The starting design is a helical minibinder of 92 residues, modelled against the terminase small subunit from Nocardiaceae.

Target sequence: MTEQTPASGDELAAFYRYKATQAGVILEHDDEVLVEQAAATLDLIAALQRDLDEHGVMLVGATGTAKVNPASVEIRQQRTALAKLTTLVGHRIEVAASGVRPVGNQPGSTRGPYGVETAKRKGTSPNRRRGA

Starting sequence: SSARERFKELLSKFKDNLEAKQLLSYAYYTLLKNGSISDELLEEMADVLQEKDSEKGIEKLEKVYEKLKKVVEKEDAEKLVKVYIEYIKSKQ

A model of the two together, with the target as the first chain:
């Protein structure tokens, strides 16, 4: 079977849950919010594409004036949002997967998230990584 | 297809259990990747996750594993079962 782009939001969500599991990562609630947002965004893109397929990229109103179908603008924005969401989810999985290994992140040199050494927080979300 | 719809139905049973949702999604994608998805296999994989008794859960998983070996690449089947075992044990 050939690999295919997920056809629906549910498949996209399943794909990222699959990737997290392969990496030994358990998604937290805030990760799941992003996964669900990506899934919803893909479904919206599909709906916008159906509108474009049915009505075209140019609409002619009752007065005969042509204008751009708003779906063509919105779908581009939603595709950009989807790319950002999937990049963020992938990054969170990668970071969580590396959280128990020594890393070059130095304490005191980072703003916000601490490095691995300050993360007794490797256990702050024990559900993010499954023990082997 | 109907397997996609069945997957969505099964997922709704785990709305308050994110780890179970994650594992069922892993099972779904493993089966999809291997071209072996079916309502029956999905239902059995979900049934294992719903089992409260760890010993009964392992029993169910062993029966499903015998079916998985026939339709899923060995490495994929072993990885899937391994994460299920970890889940079942974590509930003890």
């Amino acid at each position: 079977m050939t690999e295919q782009t997920p056809a629906s939001g549910d498949e996209l969500a399943a794909f990222y849950r699959y990737k997290a599991t392969q990496a030994g990562v358990i998604l937290e609630h805030d990760d799941e919010v992003l996964v669900e947002q990506a899934a919803a965004t893909l479904d919206l893109i599909a709906a916008l594409q159906r509108d474009l397929d049915e009505h075209g990229v140019m609409l002619v109103g009752a007065t005969g004036t042509a204008k751009v179908n708003p779906a063509s603008v919105e779908i581009r924005q939603q595709r950009t949002a989807l790319a950002k969401l999937t990049t963020l989810v992938g990054h969170r999985i990668e970071v969580a997967a590396s959280g128990v290994r020594p890393v070059g992140n130095q304490p005191g040199s980072t703003r916000g998230p601490y490095g691995v050494e300050t993360a007794k927080r490797k256990g702050t979300s024990p559900n993010r990584r499954r023990g082997a | 297809s109907s397997a996609r719809e069945r997957f969505k139905e099964l997922l709704s049973k785990f709305k308050d259990n994110l780890e179970a949702k994650q594992l069922l999604s892993y099972a779904y994608y493993t089966l999809l990747k291997n071209g072996s998805i079916s309502d029956e296999l999905l239902e059995e994989m979900a049934d294992v996750l719903q089992e409260k008794d760890s010993e009964k859960g392992i029993e169910k998983l062993e029966k499903v594993y015998e079916k998985l070996k026939k339709v899923v690449e060995k490495e994929d089947a072993e990885k899937l079962v391994k994460v299920y075992i970890e889940y079942i044990k974590s509930k003890q």

All structures and binding outcomes here are computed, not measured.

Binder helix 2 forms most of the interface, lying along the target helix that includes Ala14, Arg17, Tyr18 and Thr21. From binder helix 1, Arg4 and Lys8 form salt bridges with target Glu11 and Asp10, respectively. Each design below is made from, and compared with, the best so far, called the parent.

## Design 1

Binder leucine 18 changes to phenylalanine and tyrosine 26 to glutamine. Leu18 rests against target His29 and Glu32, and Tyr26 against target Tyr18, Thr21 and Gln22. The predicted verdict is destabilizing for binding. The binder shifts, and although Phe18 keeps the same partners, Gln26 retains only Thr21. Losing the broad ring probably contributes.

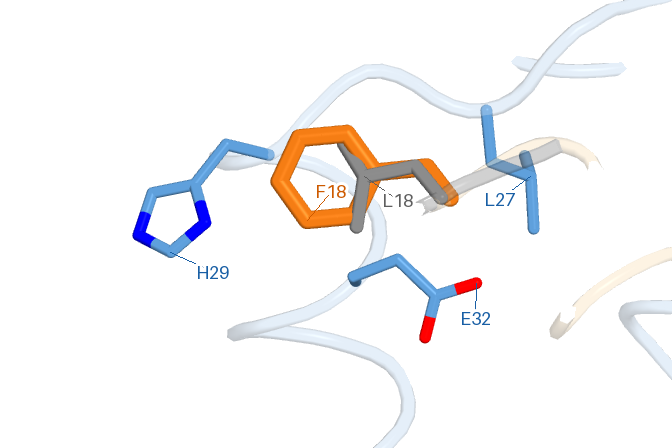
Leucine 18 (gray) to phenylalanine (orange) beside target Leu27, His29 and Glu32 (blue), with the old binder laid onto the new pose. Dashes in these pictures mark polar contacts in a single prediction; the description keeps to bonds found in a majority of the models.

## Design 2

Binder leucine 23 changes to tyrosine and tyrosine 26 to tryptophan. Leu23 grazes target Thr21 and Arg130, while Tyr26 covers target Tyr18, Thr21 and Gln22. In terms of predicted binding, the pair makes the binder far inferior to the parent. No reliable pose emerges; the larger rings may crowd the target helix.

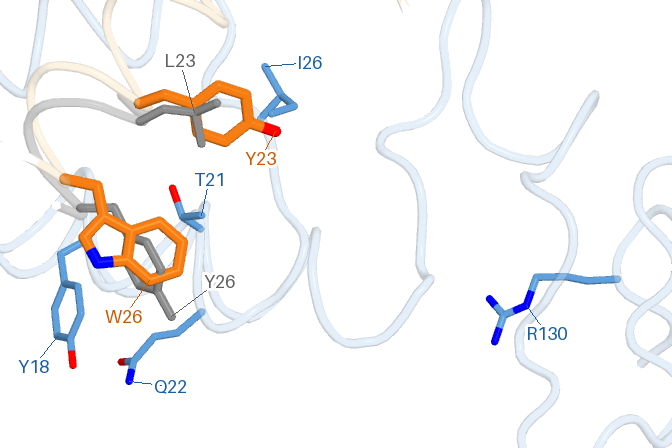
Tyrosine 26 to tryptophan and leucine 23 to tyrosine, with target Tyr18, Thr21, Gln22, Ile26 and Arg130.

## Design 3

Binder glutamine 22 changes to asparagine and leucine 32 to histidine. The glutamine lies against target Arg17 and hydrogen-bonds to target Thr21 and the backbone of Val25 and Leu27; the leucine has no consistent partner. Benchmarked against the parent, the variant ranks far lower for predicted binding. Its placement is uncertain. Asparagine, one carbon shorter, may fail to reach the target backbone.

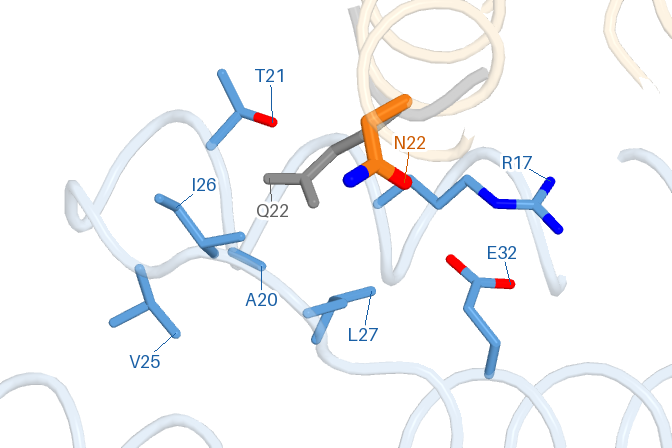
Glutamine 22 to asparagine, with target Arg17, Thr21, Val25 and Leu27.

## Design 4

Binder leucine 11 changes to methionine and valine 83 to alanine. Leu11 brushes target Arg17, and the Val83 backbone hydrogen-bonds to target Arg130. The changes are predicted to destabilize binding. Met11 still brushes Arg17, while Ala83 only skims target Thr21. Binder Arg4 gains a hydrogen bond to target Ser8, which perhaps fails to offset those lost from binder positions 83 and 28.

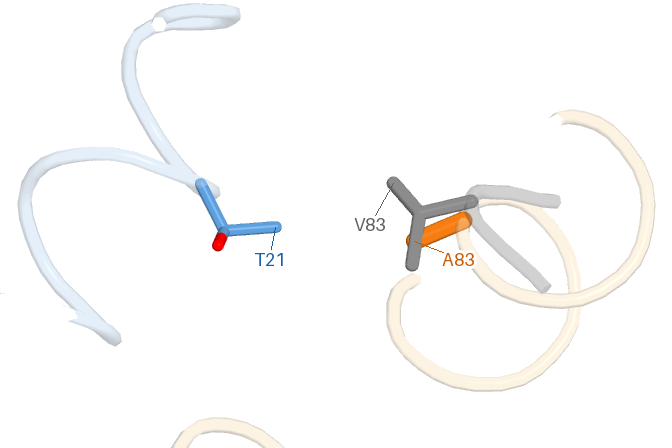
Valine 83 to alanine, with target Thr21.

## Design 5

Binder arginine 4 and tyrosine 26 both change to leucine. Arg4 forms a salt bridge with target Glu11, and Tyr26 covers target Tyr18, Thr21 and Gln22. For binding the target, the result is expected to be far inferior to the parent. The binder has no dependable pose, plausibly because leucine supplies neither the charge nor the flat ring.

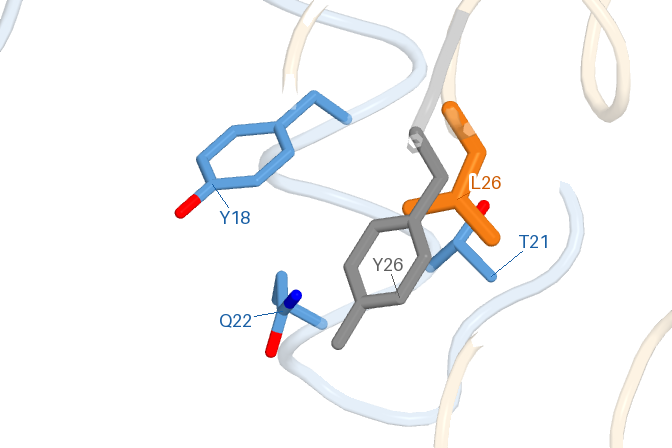
Tyrosine 26 to leucine, with target Tyr18, Thr21 and Gln22.

## Design 6

Binder lysine 8 changes to tyrosine and tyrosine 29 to phenylalanine. Lys8 pairs with target Asp10, and Tyr29 sits against target Ala14, Phe15 and Tyr18. Against the parent, this design ranks lower for computed binding. Its pose is unresolved. Since Phe29 keeps the ring, the lost charge is the likelier cause, although the missing hydroxyl may also matter.

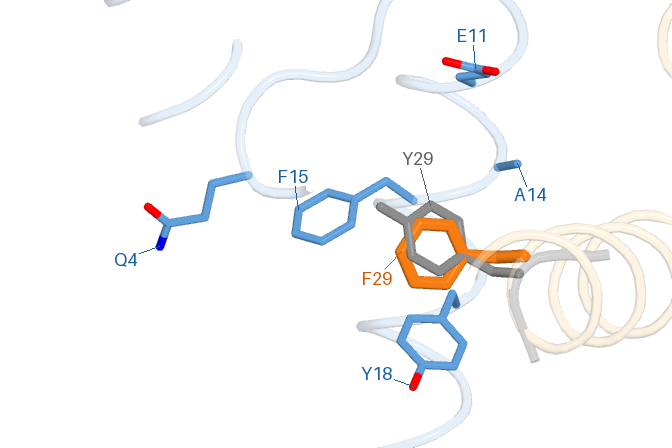
Tyrosine 29 to phenylalanine, with target Glu11, Ala14, Phe15 and Tyr18.

## Design 7

Binder methionine 45 changes to valine and glutamate 86 to asparagine. Met45, in helix 3, has no regular target contact; Glu86, in helix 5, grazes the target's last residues, Arg130 to Ala132. The predicted verdict is strongly stabilizing for binding, and this design becomes the parent.

Neither new residue holds a target contact, so the gain has no direct explanation. Elsewhere, binder Lys21 gains packing and Ser25 a hydrogen bond with target Arg17, and binder Lys33 settles against target Tyr18, while some contact with target Glu11 is lost. Altered packing within the binder, or less negative charge facing an acidic site, may help helix 2 seat.

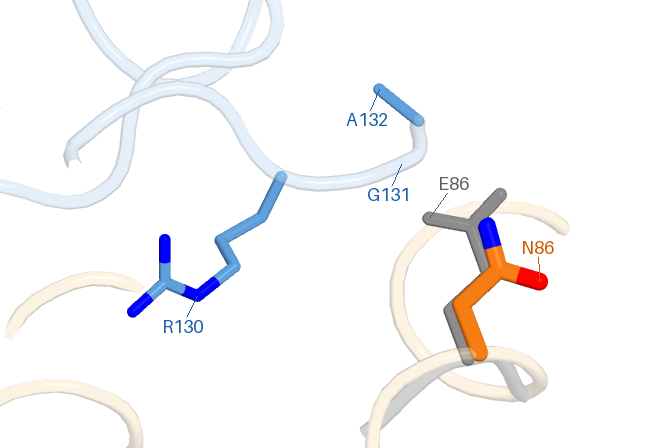
Glutamate 86 to asparagine, with target Arg130, Gly131 and Ala132.

## Design 8

Binder tyrosine 28 changes to alanine and lysine 33 to methionine. Tyr28 lightly touches target Glu11 and Ala14, and Lys33 leans on target Tyr18. In terms of modelled binding, the design is far inferior to the parent. Neither replacement engages the target, and binder Tyr26 loses target Gln22, suggesting that this end of helix 2 loosens.

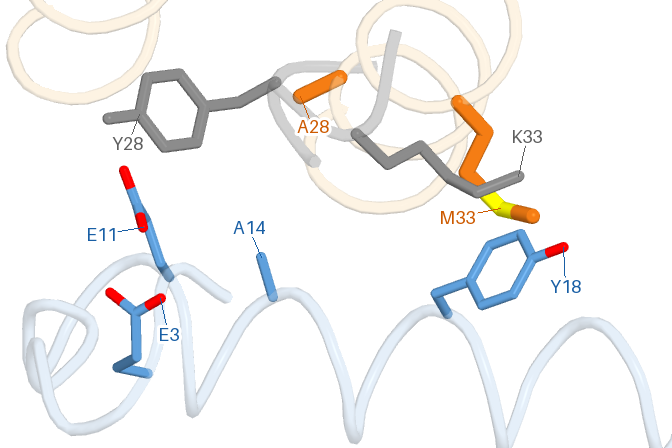
Lysine 33 to methionine and tyrosine 28 to alanine, with target Glu11, Ala14 and Tyr18.

## Design 9

Binder arginine 4 changes to lysine and lysine 33 to proline. In this parent, Arg4 only skims target Ser8 and Glu11, while Lys33 meets target Tyr18. Benchmarked against the parent, the variant ranks far lower for predicted binding. Lys4 forms a salt bridge with Glu11, but Pro33 leaves Tyr18 and binder Lys8 loses target Asp10. Proline, lacking a backbone amide hydrogen, may also distort helix 2.

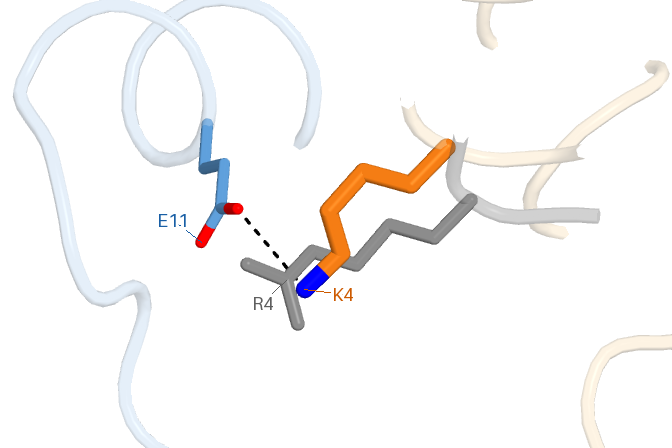
Arginine 4 to lysine beside target Glu11, with the old binder laid onto the new pose.

## Design 10

Binder leucine 11 changes to alanine and tyrosine 26 to arginine. Leu11 grazes target Arg17, and Tyr26 lies over target Tyr18, Thr21 and Gln22. The computed effect on binding is strongly destabilizing. No trustworthy pose results. Flexible arginine may replace the ring poorly, and alanine may leave a gap within the binder.

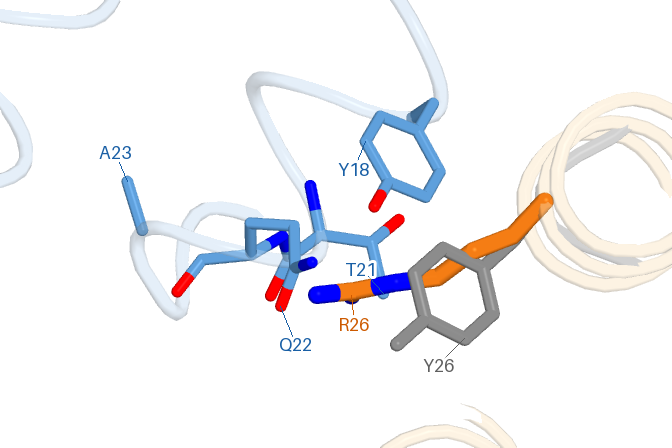
Tyrosine 26 to arginine near target Tyr18, Thr21 and Gln22, with the variant laid onto the parent's pose.

## Design 11

Binder lysine 33 changes to serine and lysine 79 to methionine. Lys33 rests on target Tyr18, and Lys79, in helix 5, hydrogen-bonds to the side chain and backbone of target Gln22. For target binding, the pair is predicted to leave the binder far inferior to the parent. Its placement is unreliable. Serine probably lacks the reach, and methionine's side chain cannot donate hydrogen bonds.

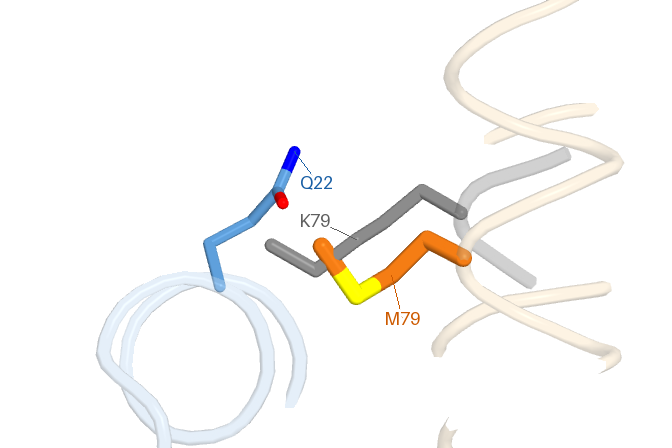
Lysine 79 to methionine near target Gln22, with the variant laid onto the parent's pose.

## Design 12

Binder leucine 18 changes to methionine and tyrosine 26 to leucine. Leu18 contacts target His29 and Glu32, and Tyr26 contacts target Tyr18, Thr21 and Gln22. Compared with the parent, the design ranks far lower for expected binding. As in design 5, Leu26 comes with an uncertain pose, which points to the lost ring without isolating it.

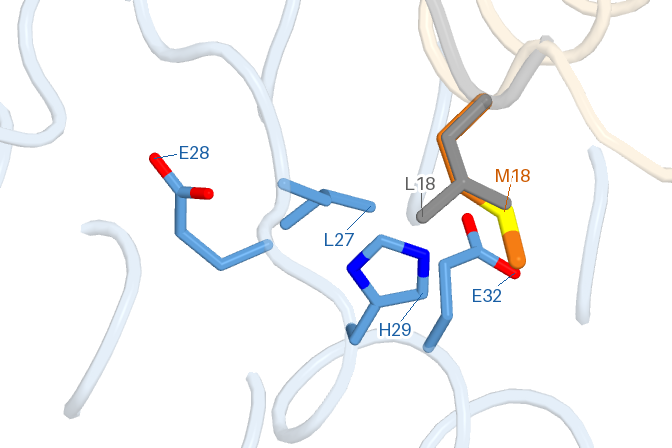
Leucine 18 to methionine near target His29 and Glu32, with the variant laid onto the parent's pose.

## Design 13

Binder leucine 11 changes to tyrosine and asparagine 86 to serine. Leu11 brushes target Arg17, and Asn86 has no lasting target contact. The predicted verdict is strongly destabilizing for binding. Tyr11 presses against Arg17 and hydrogen-bonds to it, but binder Ser25 loses its own bond there and binder Lys21 its salt bridge to target Glu36. The new contact seems to disrupt a more useful network.

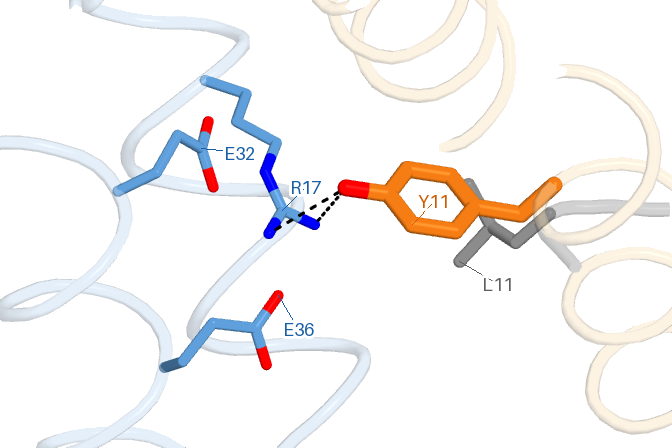
Leucine 11 to tyrosine, with target Arg17, Glu32 and Glu36.

## Design 14

Binder lysine 8 changes to isoleucine and lysine 82 to leucine. Lys8 forms a salt bridge with target Asp10, whereas Lys82 has no consistent target partner. In terms of computed binding, the result is far inferior to the parent. Ile8 still touches Asp10 but cannot pair with its charge, a likely cost. Binder Ser25 also loses its hydrogen bond to target Arg17, and binder Lys33 its packing against target Tyr18.

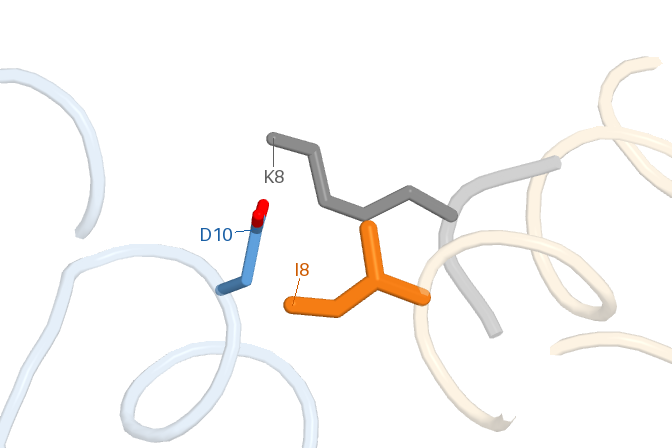
Lysine 8 to isoleucine, with target Asp10.

## Design 15

Binder phenylalanine 7 changes to tyrosine and leucine 32 to alanine. Phe7 sits against target Ala14, and Leu32 skims target Gln4 and Glu11. Benchmarked against the parent, the variant ranks higher for predicted binding, and both changes are carried forward.

Tyr7 only grazes target Ala14 and Arg17, and Ala32 has no regular contact. The binder shifts, however, so that its Lys21 adds a salt bridge to target Glu32 and its Gln22 packs against target Leu27. The benefit probably comes from this reseating, though neither change can be credited alone.

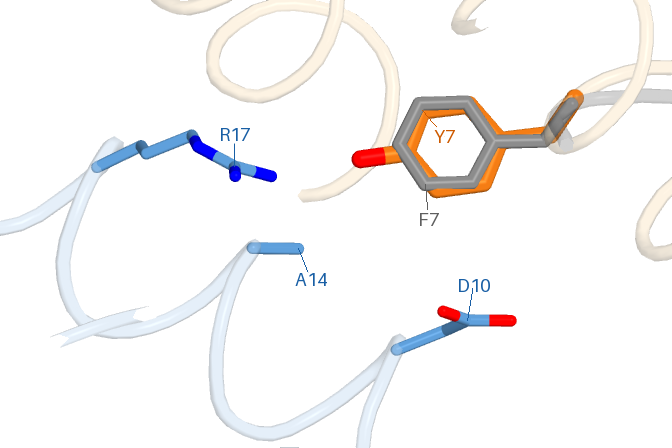
Phenylalanine 7 to tyrosine, with target Asp10, Ala14 and Arg17.

## Design 16

Binder lysine 21 changes to glutamate and glutamine 22 to arginine. The lysine lies against like-charged target Arg17 and pairs with target Glu32 and Glu36; the glutamine hydrogen-bonds to target Thr21 and the backbone of Val25 and Leu27. The modelled effect on binding is strongly destabilizing. No credible pose remains. Glutamate might suit Arg17 but probably repels the target glutamates, and arginine may not fit the glutamine's site.

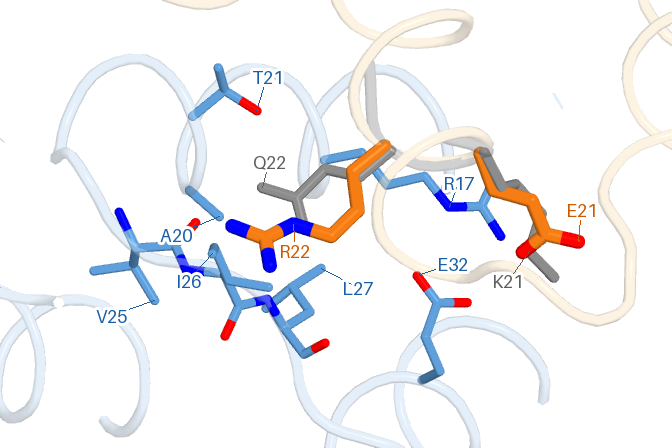
Glutamine 22 to arginine and lysine 21 to glutamate near target Arg17, Thr21, Leu27 and Glu32, with the variant laid onto the parent's pose.

## Design 17

Binder lysine 8 changes to arginine and tyrosine 26 to histidine. Lys8 pairs with target Asp10, and Tyr26 covers target Tyr18, Thr21 and Gln22. In terms of predicted binding, the design is about on par with the parent, which is retained. Although the pose shifts, Arg8 keeps the salt bridge, and His26 rests on target Tyr18 and Thr21 while hydrogen-bonding to target Gln22. Both changes appear to preserve the relevant chemistry.

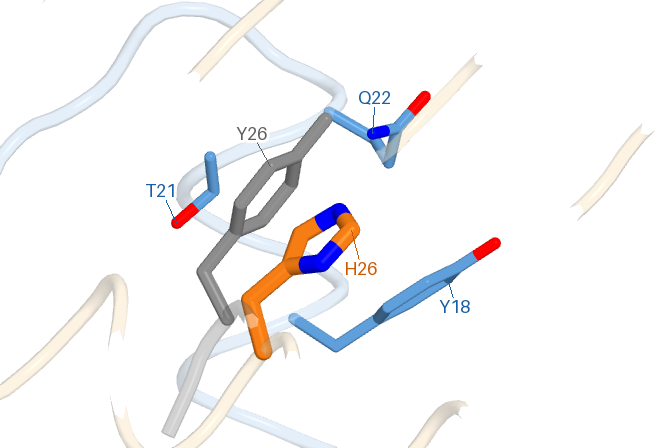
Tyrosine 26 to histidine, with target Tyr18, Thr21 and Gln22.

## Design 18

Binder lysine 21 changes to threonine and valine 83 to tyrosine. Lys21 touches target Arg17 and bridges to target Glu32 and Glu36, while Val83 meets target Thr21. Set against the parent, the variant ranks far lower for modelled binding. The threonine still touches Arg17 and the tyrosine target Thr21, but the salt bridges vanish and the binder moves. Lost charge pairing is a likely cause, perhaps with added bulk at position 83.

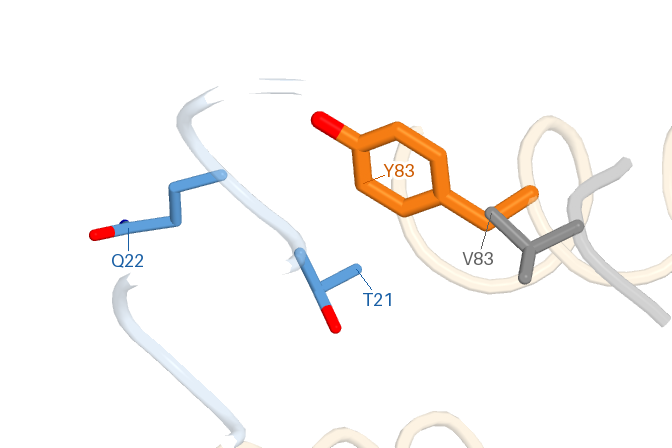
Valine 83 to tyrosine, with target Thr21 and Gln22.

## Final design

Design 15 is the best overall, with predicted binding far better than the start. It carries methionine 45 to valine, glutamate 86 to asparagine, phenylalanine 7 to tyrosine and leucine 32 to alanine.

Final sequence: SSARERYKELLSKFKDNLEAKQLLSYAYYTLAKNGSISDELLEEVADVLQEKDSEKGIEKLEKVYEKLKKVVEKEDAEKLVKVYINYIKSKQ

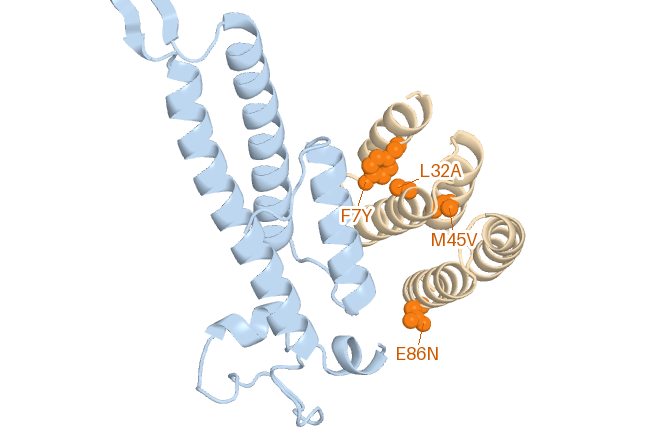
The final complex, with the target pale blue, the binder pale orange and side chains that differ from the start as orange spheres.

## What the target wants

The predictions favor an interface carried by binder helix 2, although changes always come in pairs, so individual roles are inferred. On that helix they favor a long, positive side chain at 21 for target Glu32 and Glu36, a glutamine at 22 that reaches the target's loop backbone, and a small hydrogen-bonding residue at 25 beside target Arg17. Binder position 26 suits a polar aromatic ring, tyrosine or histidine, which joins binder Tyr29 and Lys33 around target Tyr18. On the flanks, the favored designs keep positive charges at binder positions 4 and 8 for target Glu11 and Asp10, with binder Lys79 and Val83 meeting target Gln22 and Thr21.

The predictions disfavor removing the charges at binder positions 8 and 21, resizing the glutamine at 22, replacing Lys33, placing tryptophan or a nonaromatic residue at 26, and crowding target Arg17 from position 11. The predicted gains come from changes at the edge of the interface or away from it, which leave the central side chains in place.